The target was a bacterial DUF6917 domain-containing protein.

Target sequence: MSEPYERLNRSPFYLKRSPKGRLVAVLDLKVMDRGLKLILPRSRAVKASEIHEIIVTQEDASPGQTVNNAVYVGFWEVLQGGILEVGDELWIDGKRVGVLLGFDETHFPNHINMVFRGEPLTGRERGLPLEAEVVFRGEEWSDE

Starting nanobody, numbered sequentially along the chain: EVQLVESGGGLVQAGGSLRLSCVASGITIGDRFMAWYRQPPGNERDWVATINKDKPTYADSVKGRFTVSRDNAKNTLYLQMNSLEPEDTATYYCWDNNDNIWGQGTLVTVSS

Predicted structure:
């Protein structure tokens, strides 16, 4: 354990704003031996105008682990910045896509690979249109 | 309380046709993202077809032979299977993306 957030057994975010954006590319690729290495940080700030890649898998993986079965959904442009955290739920075009597992930085600084647990269907197989709304739903903090 | 129930499976000769039905209860299927999957004996589930609003998408192995559709008045998703091959033998499942609900499956056996 080296980062303060990595030492917590729970999310440090009492409240946060999830980002939103739009789909700017629809992908049609599946790779069985990709080797995506999820970085240790459980959260990432994203700013407006950033463009990042959405990848889904059915593998169980946590930050620090590797994902091999990668199914490519698309690229999204951030229109309103915010905080992404492992466990956030991704919705595209009003449809649930998956739950954030972590981030792979293979293509940094060009873009980040955002990896989600979800059904292994590509952006084409999902019938997703360009400009589709991209939103995230985080867990609400509970005092109960 | 939410259920998807598949029916219409059975034994069919190669080259034949079947129409599978998936009746939903406890939800309205509307324009939901839904799919058909199949699980061949001894294998993992494979994706067959997706319907997103009124846009269908098909696996290469079934394109041109299978047609997915839905009837919102009957709250039912359909899979029309034509020109069936022995390799199409599988248990077919209906899936709803929003609530991650699977049906119990209906067995299709295609004899050569």

All structures and outcomes described here were computed, and none was tested by experiment.

The first step changed the binder's Asn97 to Arg, and the variant was expected to be a far weaker binder. In CDR3, Asn97 had hydrogen-bonded to the backbone of target Arg96. With arginine there, no reliable complex was predicted, perhaps because the long cation could not reproduce that short-range bond beside a basic stretch of the target.

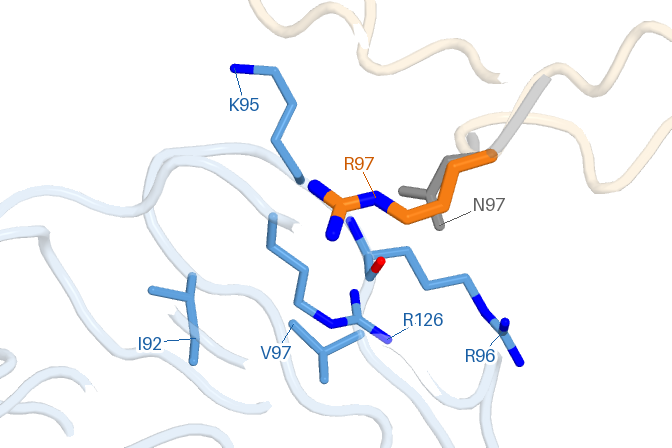
Asn97 to Arg, overlaid on the earlier pose near target Lys95, Arg96 and Arg126, with the old side chain gray, the new one orange and target residues blue. Each close-up shows one of several predicted models, with close polar atoms joined by dashes; the text goes by what most predictions agree on, which may be fewer bonds.

Replacing Phe33 with His in CDR1 of the starting design made it underperform badly in silico. The phenyl ring had rested against target Lys95, Leu121 and Arg126, and the variant had no dependable binding mode. Lysine and arginine have greasy stems beneath their charged tips, which a polar imidazole probably suited less well.

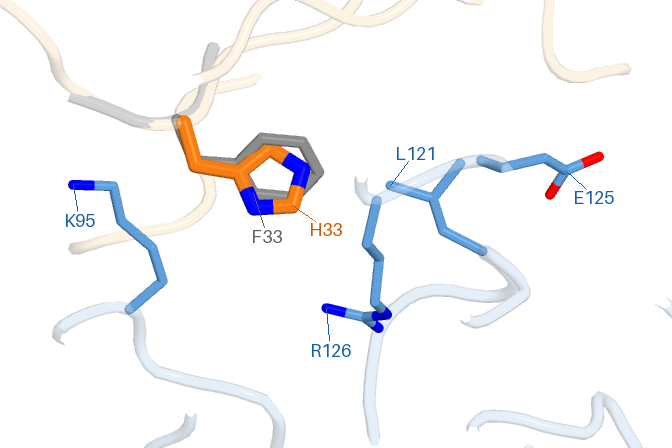
Phe33 to His, with target Lys95, Leu121, Glu125 and Arg126.

The next step paired Lys55 to Arg with Pro56 to Ile in CDR2, and the result outperformed the starting design in silico. Lys55 had only leaned on target Gly127, whereas Arg55 formed a salt bridge with Asp93, hydrogen-bonded to the Gly127 backbone and lay against Pro129. Position 56 made no lasting contact either way, and binder Asn52 lost its hydrogen bonds to target Lys95 and Gly127. The broad guanidinium group plausibly explained the gain, although an effect of removing the proline could not be excluded. Both replacements entered the running best.

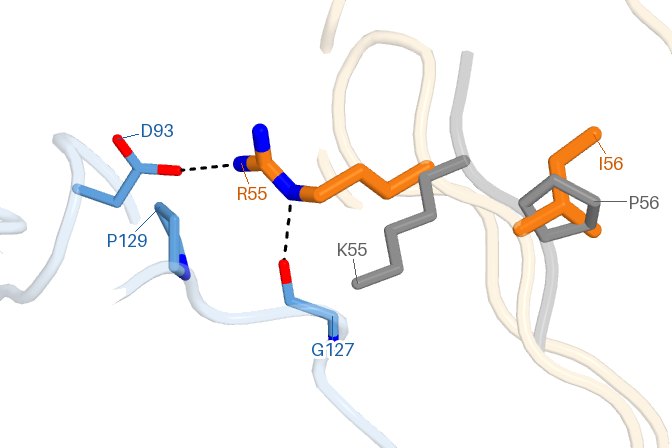
Lys55 to Arg and Pro56 to Ile, with target Asp93, Gly127 and Pro129.

With Arg32 to Leu and Phe33 to Asp, a much weaker binder was expected. Arg32 had only grazed target Lys95, while Phe33 had packed against Lys95 and Arg126. The variant could not be placed with confidence. Aspartate might seem a natural partner for two basic residues, but it removed the nonpolar surface covering them, a likely cause that could not be separated from the change at position 32.

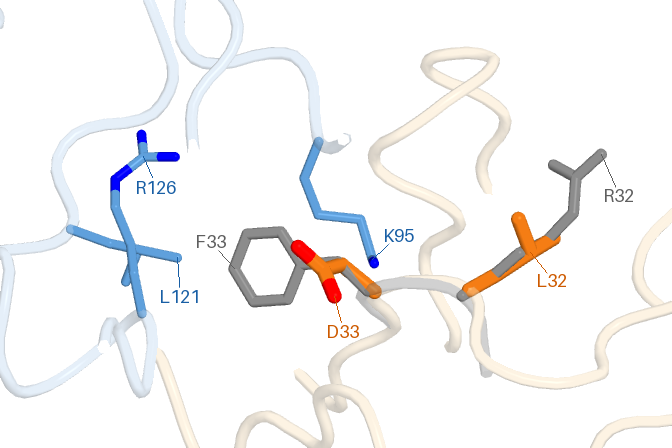
Phe33 to Asp and Arg32 to Leu, overlaid on the earlier pose with target Lys95, Leu121 and Arg126.

A variant combining Phe33 to Tyr, Tyr58 to Asn and Asn100 to Leu fell far below the running best in silico. Binder Tyr58 and Asn100 had merely brushed target Arg124 and Arg96, respectively, so Phe33 was the only substantial contact altered. No credible pose emerged, and this step alone could not assign the blame.

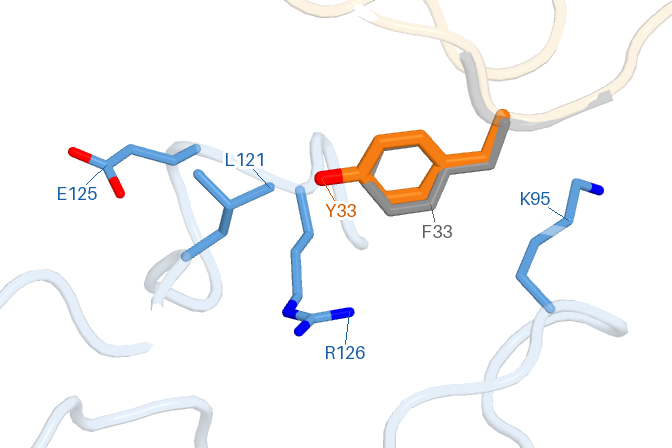
Phe33 to Tyr, overlaid on the earlier pose with target Lys95, Leu121, Glu125 and Arg126.

Changing Arg55 to Ser gave what was expected to be a weaker binder, and its placement on the target was uncertain. Serine is uncharged and presumably too short to bridge target Asp93, Gly127 and Pro129 as arginine had done.

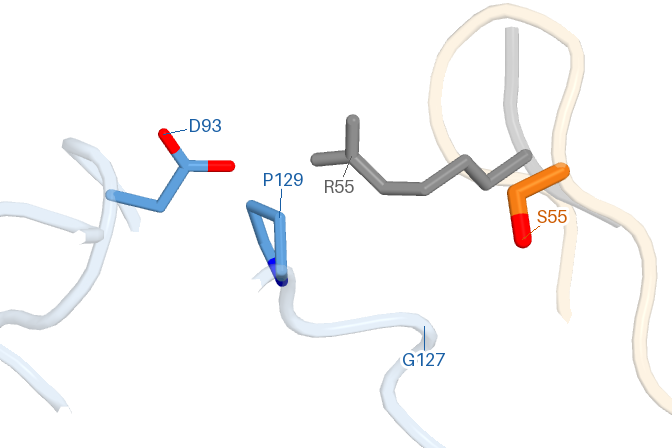
Arg55 to Ser, with target Asp93, Gly127 and Pro129.

Asp31 to Tyr together with Phe33 to Arg underperformed by a wide margin in silico. Asp31 had made only glancing contact with target Lys95. No trustworthy complex was obtained, but putting a positive charge where Phe33 had met target Lys95 and Arg126 would plausibly cause repulsion. The tyrosine may also have contributed.

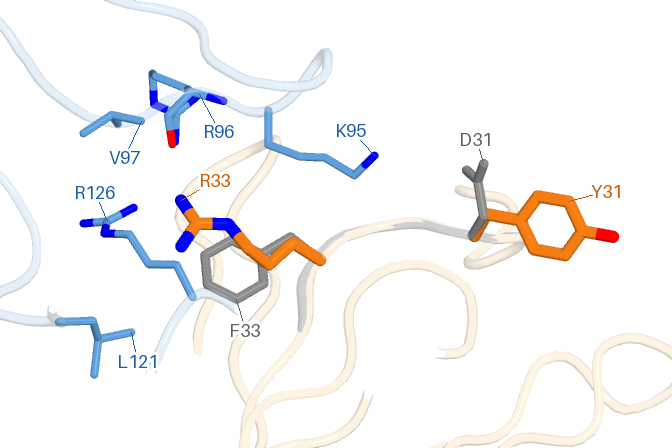
Phe33 to Arg and Asp31 to Tyr, overlaid on the earlier pose with target Lys95, Leu121 and Arg126.

Phe33 to Tyr was then made alone, and this variant was expected to be a far weaker binder. One added hydroxyl left the binder without a convincing pose, which would suffice to explain the earlier triple variant. The site beside target Lys95 and Arg126 appeared to have little tolerance for extra length or polarity.

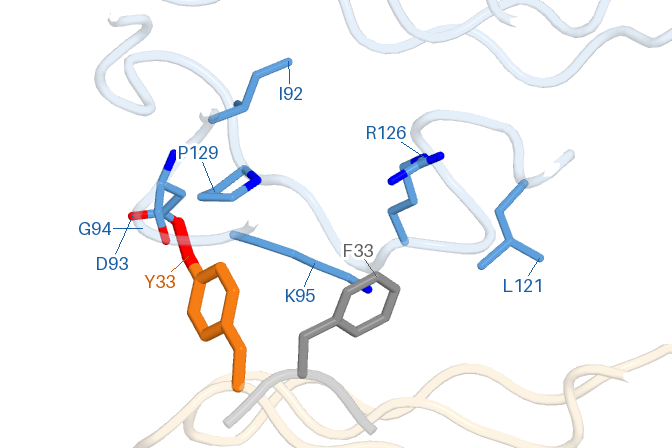
Phe33 to Tyr, with target residues including Lys95, Leu121 and Arg126.

The step combining Asp31 to Thr, Arg32 to Ser and Thr57 to Val outperformed the running best in silico. Positions 31 and 32 remained at the fringe of target Lys95. In CDR2, Thr57 had hydrogen-bonded to the backbone of target Arg124 and packed against Arg124 and Glu125, while valine kept only the packing on Arg124. The contacts therefore did not explain the gain, and all three replacements were carried forward without individual credit.

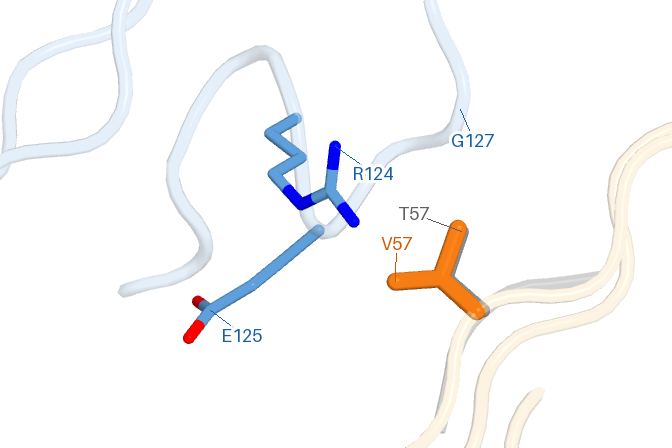
Thr57 to Val, with target Arg124, Glu125 and Gly127.

A weaker binder was expected after Arg55 to Ile. Isoleucine gave up the contacts with target Asp93, Gly127 and Pro129 and settled against Glu125 as the binder shifted. Framework Trp47 moved from target Leu121 and Glu125 to Gln58, Phe33 traded target Lys95 for Leu121, and binder Glu44 came near the like-charged target Asp60. Together with the serine variant, this suggested that arginine's charge and reach helped fix the binder's orientation.

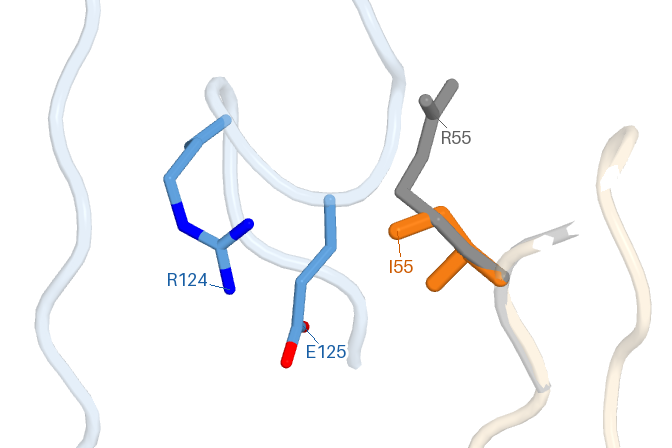
Arg55 to Ile, with the old binder overlaid on the new pose near target Arg124 and Glu125.

Asn52 to Ser, in CDR2, performed about as well as the running best in silico and was not kept. Asparagine had hydrogen-bonded to the backbone of target Arg126, whereas serine only skimmed Lys95. The salt bridges from binder Lys53 and Arg55 to target Asp93 also disappeared. The contacts did not show why these losses cost so little, and they cautioned against treating either salt bridge as indispensable.

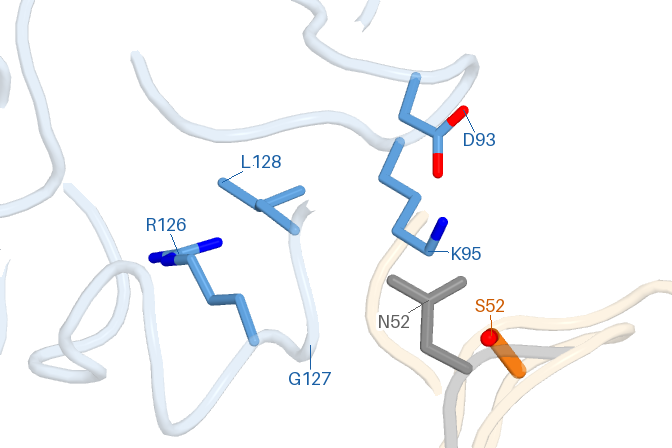
Asn52 to Ser, with target Asp93, Lys95, Arg126 and Gly127.

When Asn52 to Leu was joined by Val57 to Tyr, the design underperformed severely in silico. Leu52 packed against target Arg126 in place of the backbone hydrogen bond. Tyr57 left target Arg124 for Leu121 and Glu125, bonding to the backbone of the latter. The binder shifted, so that its Trp47 exchanged those same two residues for target Gln58 and Pro120, its Phe33 lost target Arg126, and its Arg55 approached the positive target Arg124. The bulkier side chains seemed to win local contacts at the expense of the overall fit.

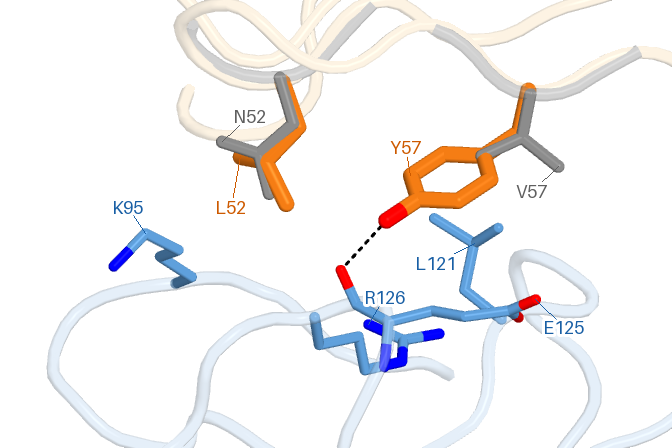
Asn52 to Leu and Val57 to Tyr, with the old binder overlaid on the new pose near target Leu121, Glu125 and Arg126.

Thr50 to Arg, Asn52 to Lys and Asn98 to Gln together yielded what was expected to be a much weaker binder. The original residues had hydrogen-bonded to the target backbone at Glu125, Arg126 and Arg96, respectively, with Thr50 also packing against target Arg126 and Asn98 against Trp91. No reliable arrangement was found for the variant. Lengthening all three side chains and adding two positive charges near target Arg126 were both plausible causes.

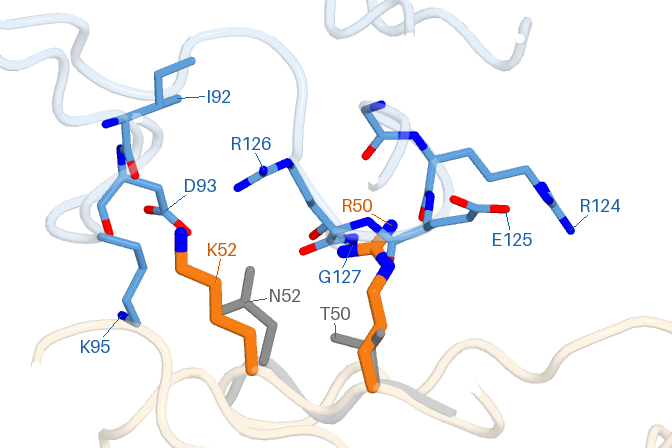
Asn52 to Lys and Thr50 to Arg, overlaid on the earlier pose with target Lys95, Glu125, Arg126 and Gly127.

Phe33 to Leu was expected to make a stronger binder and became part of the running best. Leucine preserved the packing against target Lys95 and Arg126, and binder Asn52 regained its hydrogen bond to the backbone of target Gly127. Unlike histidine, aspartate, tyrosine and arginine, leucine is wholly nonpolar, and its smaller size relative to phenylalanine may have let CDR2 sit more closely.

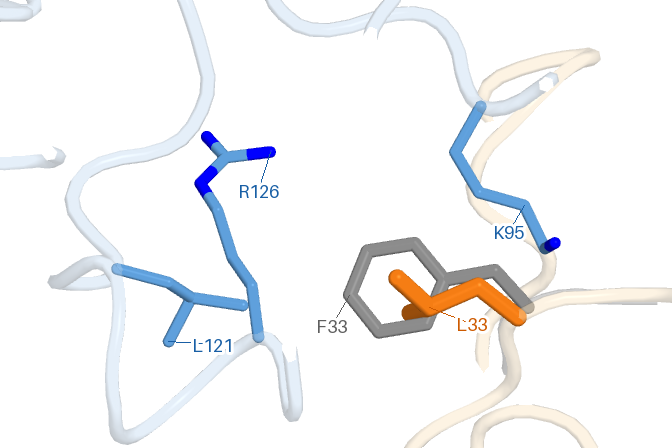
Phe33 to Leu, with target Lys95, Leu121 and Arg126.

After Asn52 to Trp, the design underperformed heavily in silico. By this point Asn52 was hydrogen-bonding to target Lys95 and the backbone of Arg126 and Gly127, and the tryptophan variant had no well-defined pose. Since serine had been tolerated and every variant with a bulkier residue here had fared poorly, space was probably limiting.

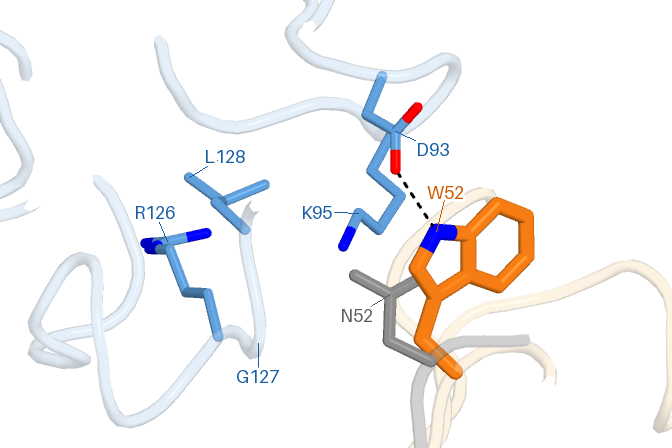
Asn52 to Trp, with target Asp93, Lys95, Arg126 and Gly127.

Ser32 to Arg restored the original CDR1 residue, outperformed the running best in silico and was retained. Both side chains made only marginal contact with target Lys95, leaving the gain unexplained. The result did suggest that serine had not driven the earlier improvement from three replacements.

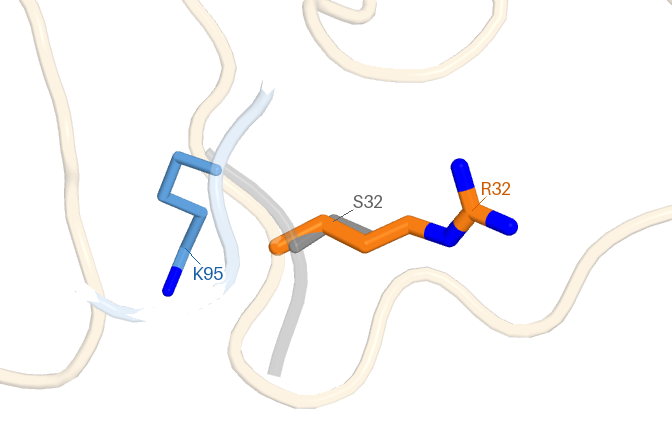
Ser32 to Arg, with target Lys95.

This design was the best overall, had a confidently predicted interface and was expected to be a far stronger binder than the starting nanobody. It carried Asp31 to Thr, Phe33 to Leu, Lys55 to Arg, Pro56 to Ile and Thr57 to Val.

Final sequence: EVQLVESGGGLVQAGGSLRLSCVASGITIGTRLMAWYRQPPGNERDWVATINKDRIVYADSVKGRFTVSRDNAKNTLYLQMNSLEPEDTATYYCWDNNDNIWGQGTLVTVSS

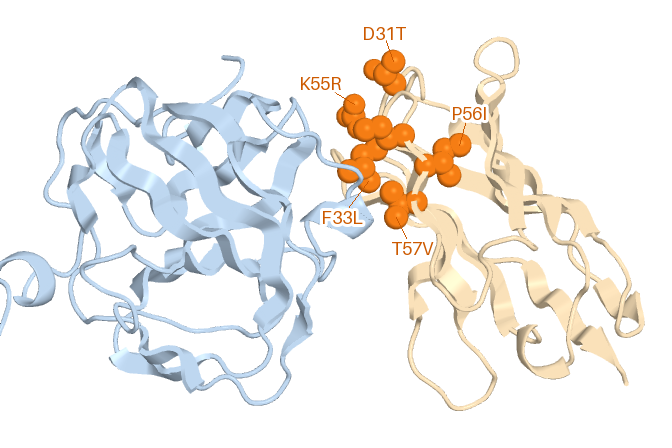
The final complex, with the target pale blue, the binder pale orange and side chains differing from the start as orange spheres.

Overall, the predictions favored a compact nonpolar side chain at binder position 33, against target Lys95 and Arg126, and arginine at position 55, reaching target Asp93, Gly127 and Pro129. They also favored short polar residues at binder positions 50, 52, 97 and 98, which hydrogen-bonded to the target backbone at Glu125 to Gly127 and at Gly94 and Arg96, although Thr50 and Asn98 were never varied alone. Binder Val57 rested against target Arg124. Binder Tyr37, Trp47 and Trp95 engaged target Glu119, Leu121 and Glu125, and binder Lys53 paired with target Asp93, but these four were never replaced. The predictions disfavored polar or charged groups at position 33, bulk at position 52, serine or isoleucine at position 55, and long cations in place of the short residues that bonded to the backbone of the target's basic segments.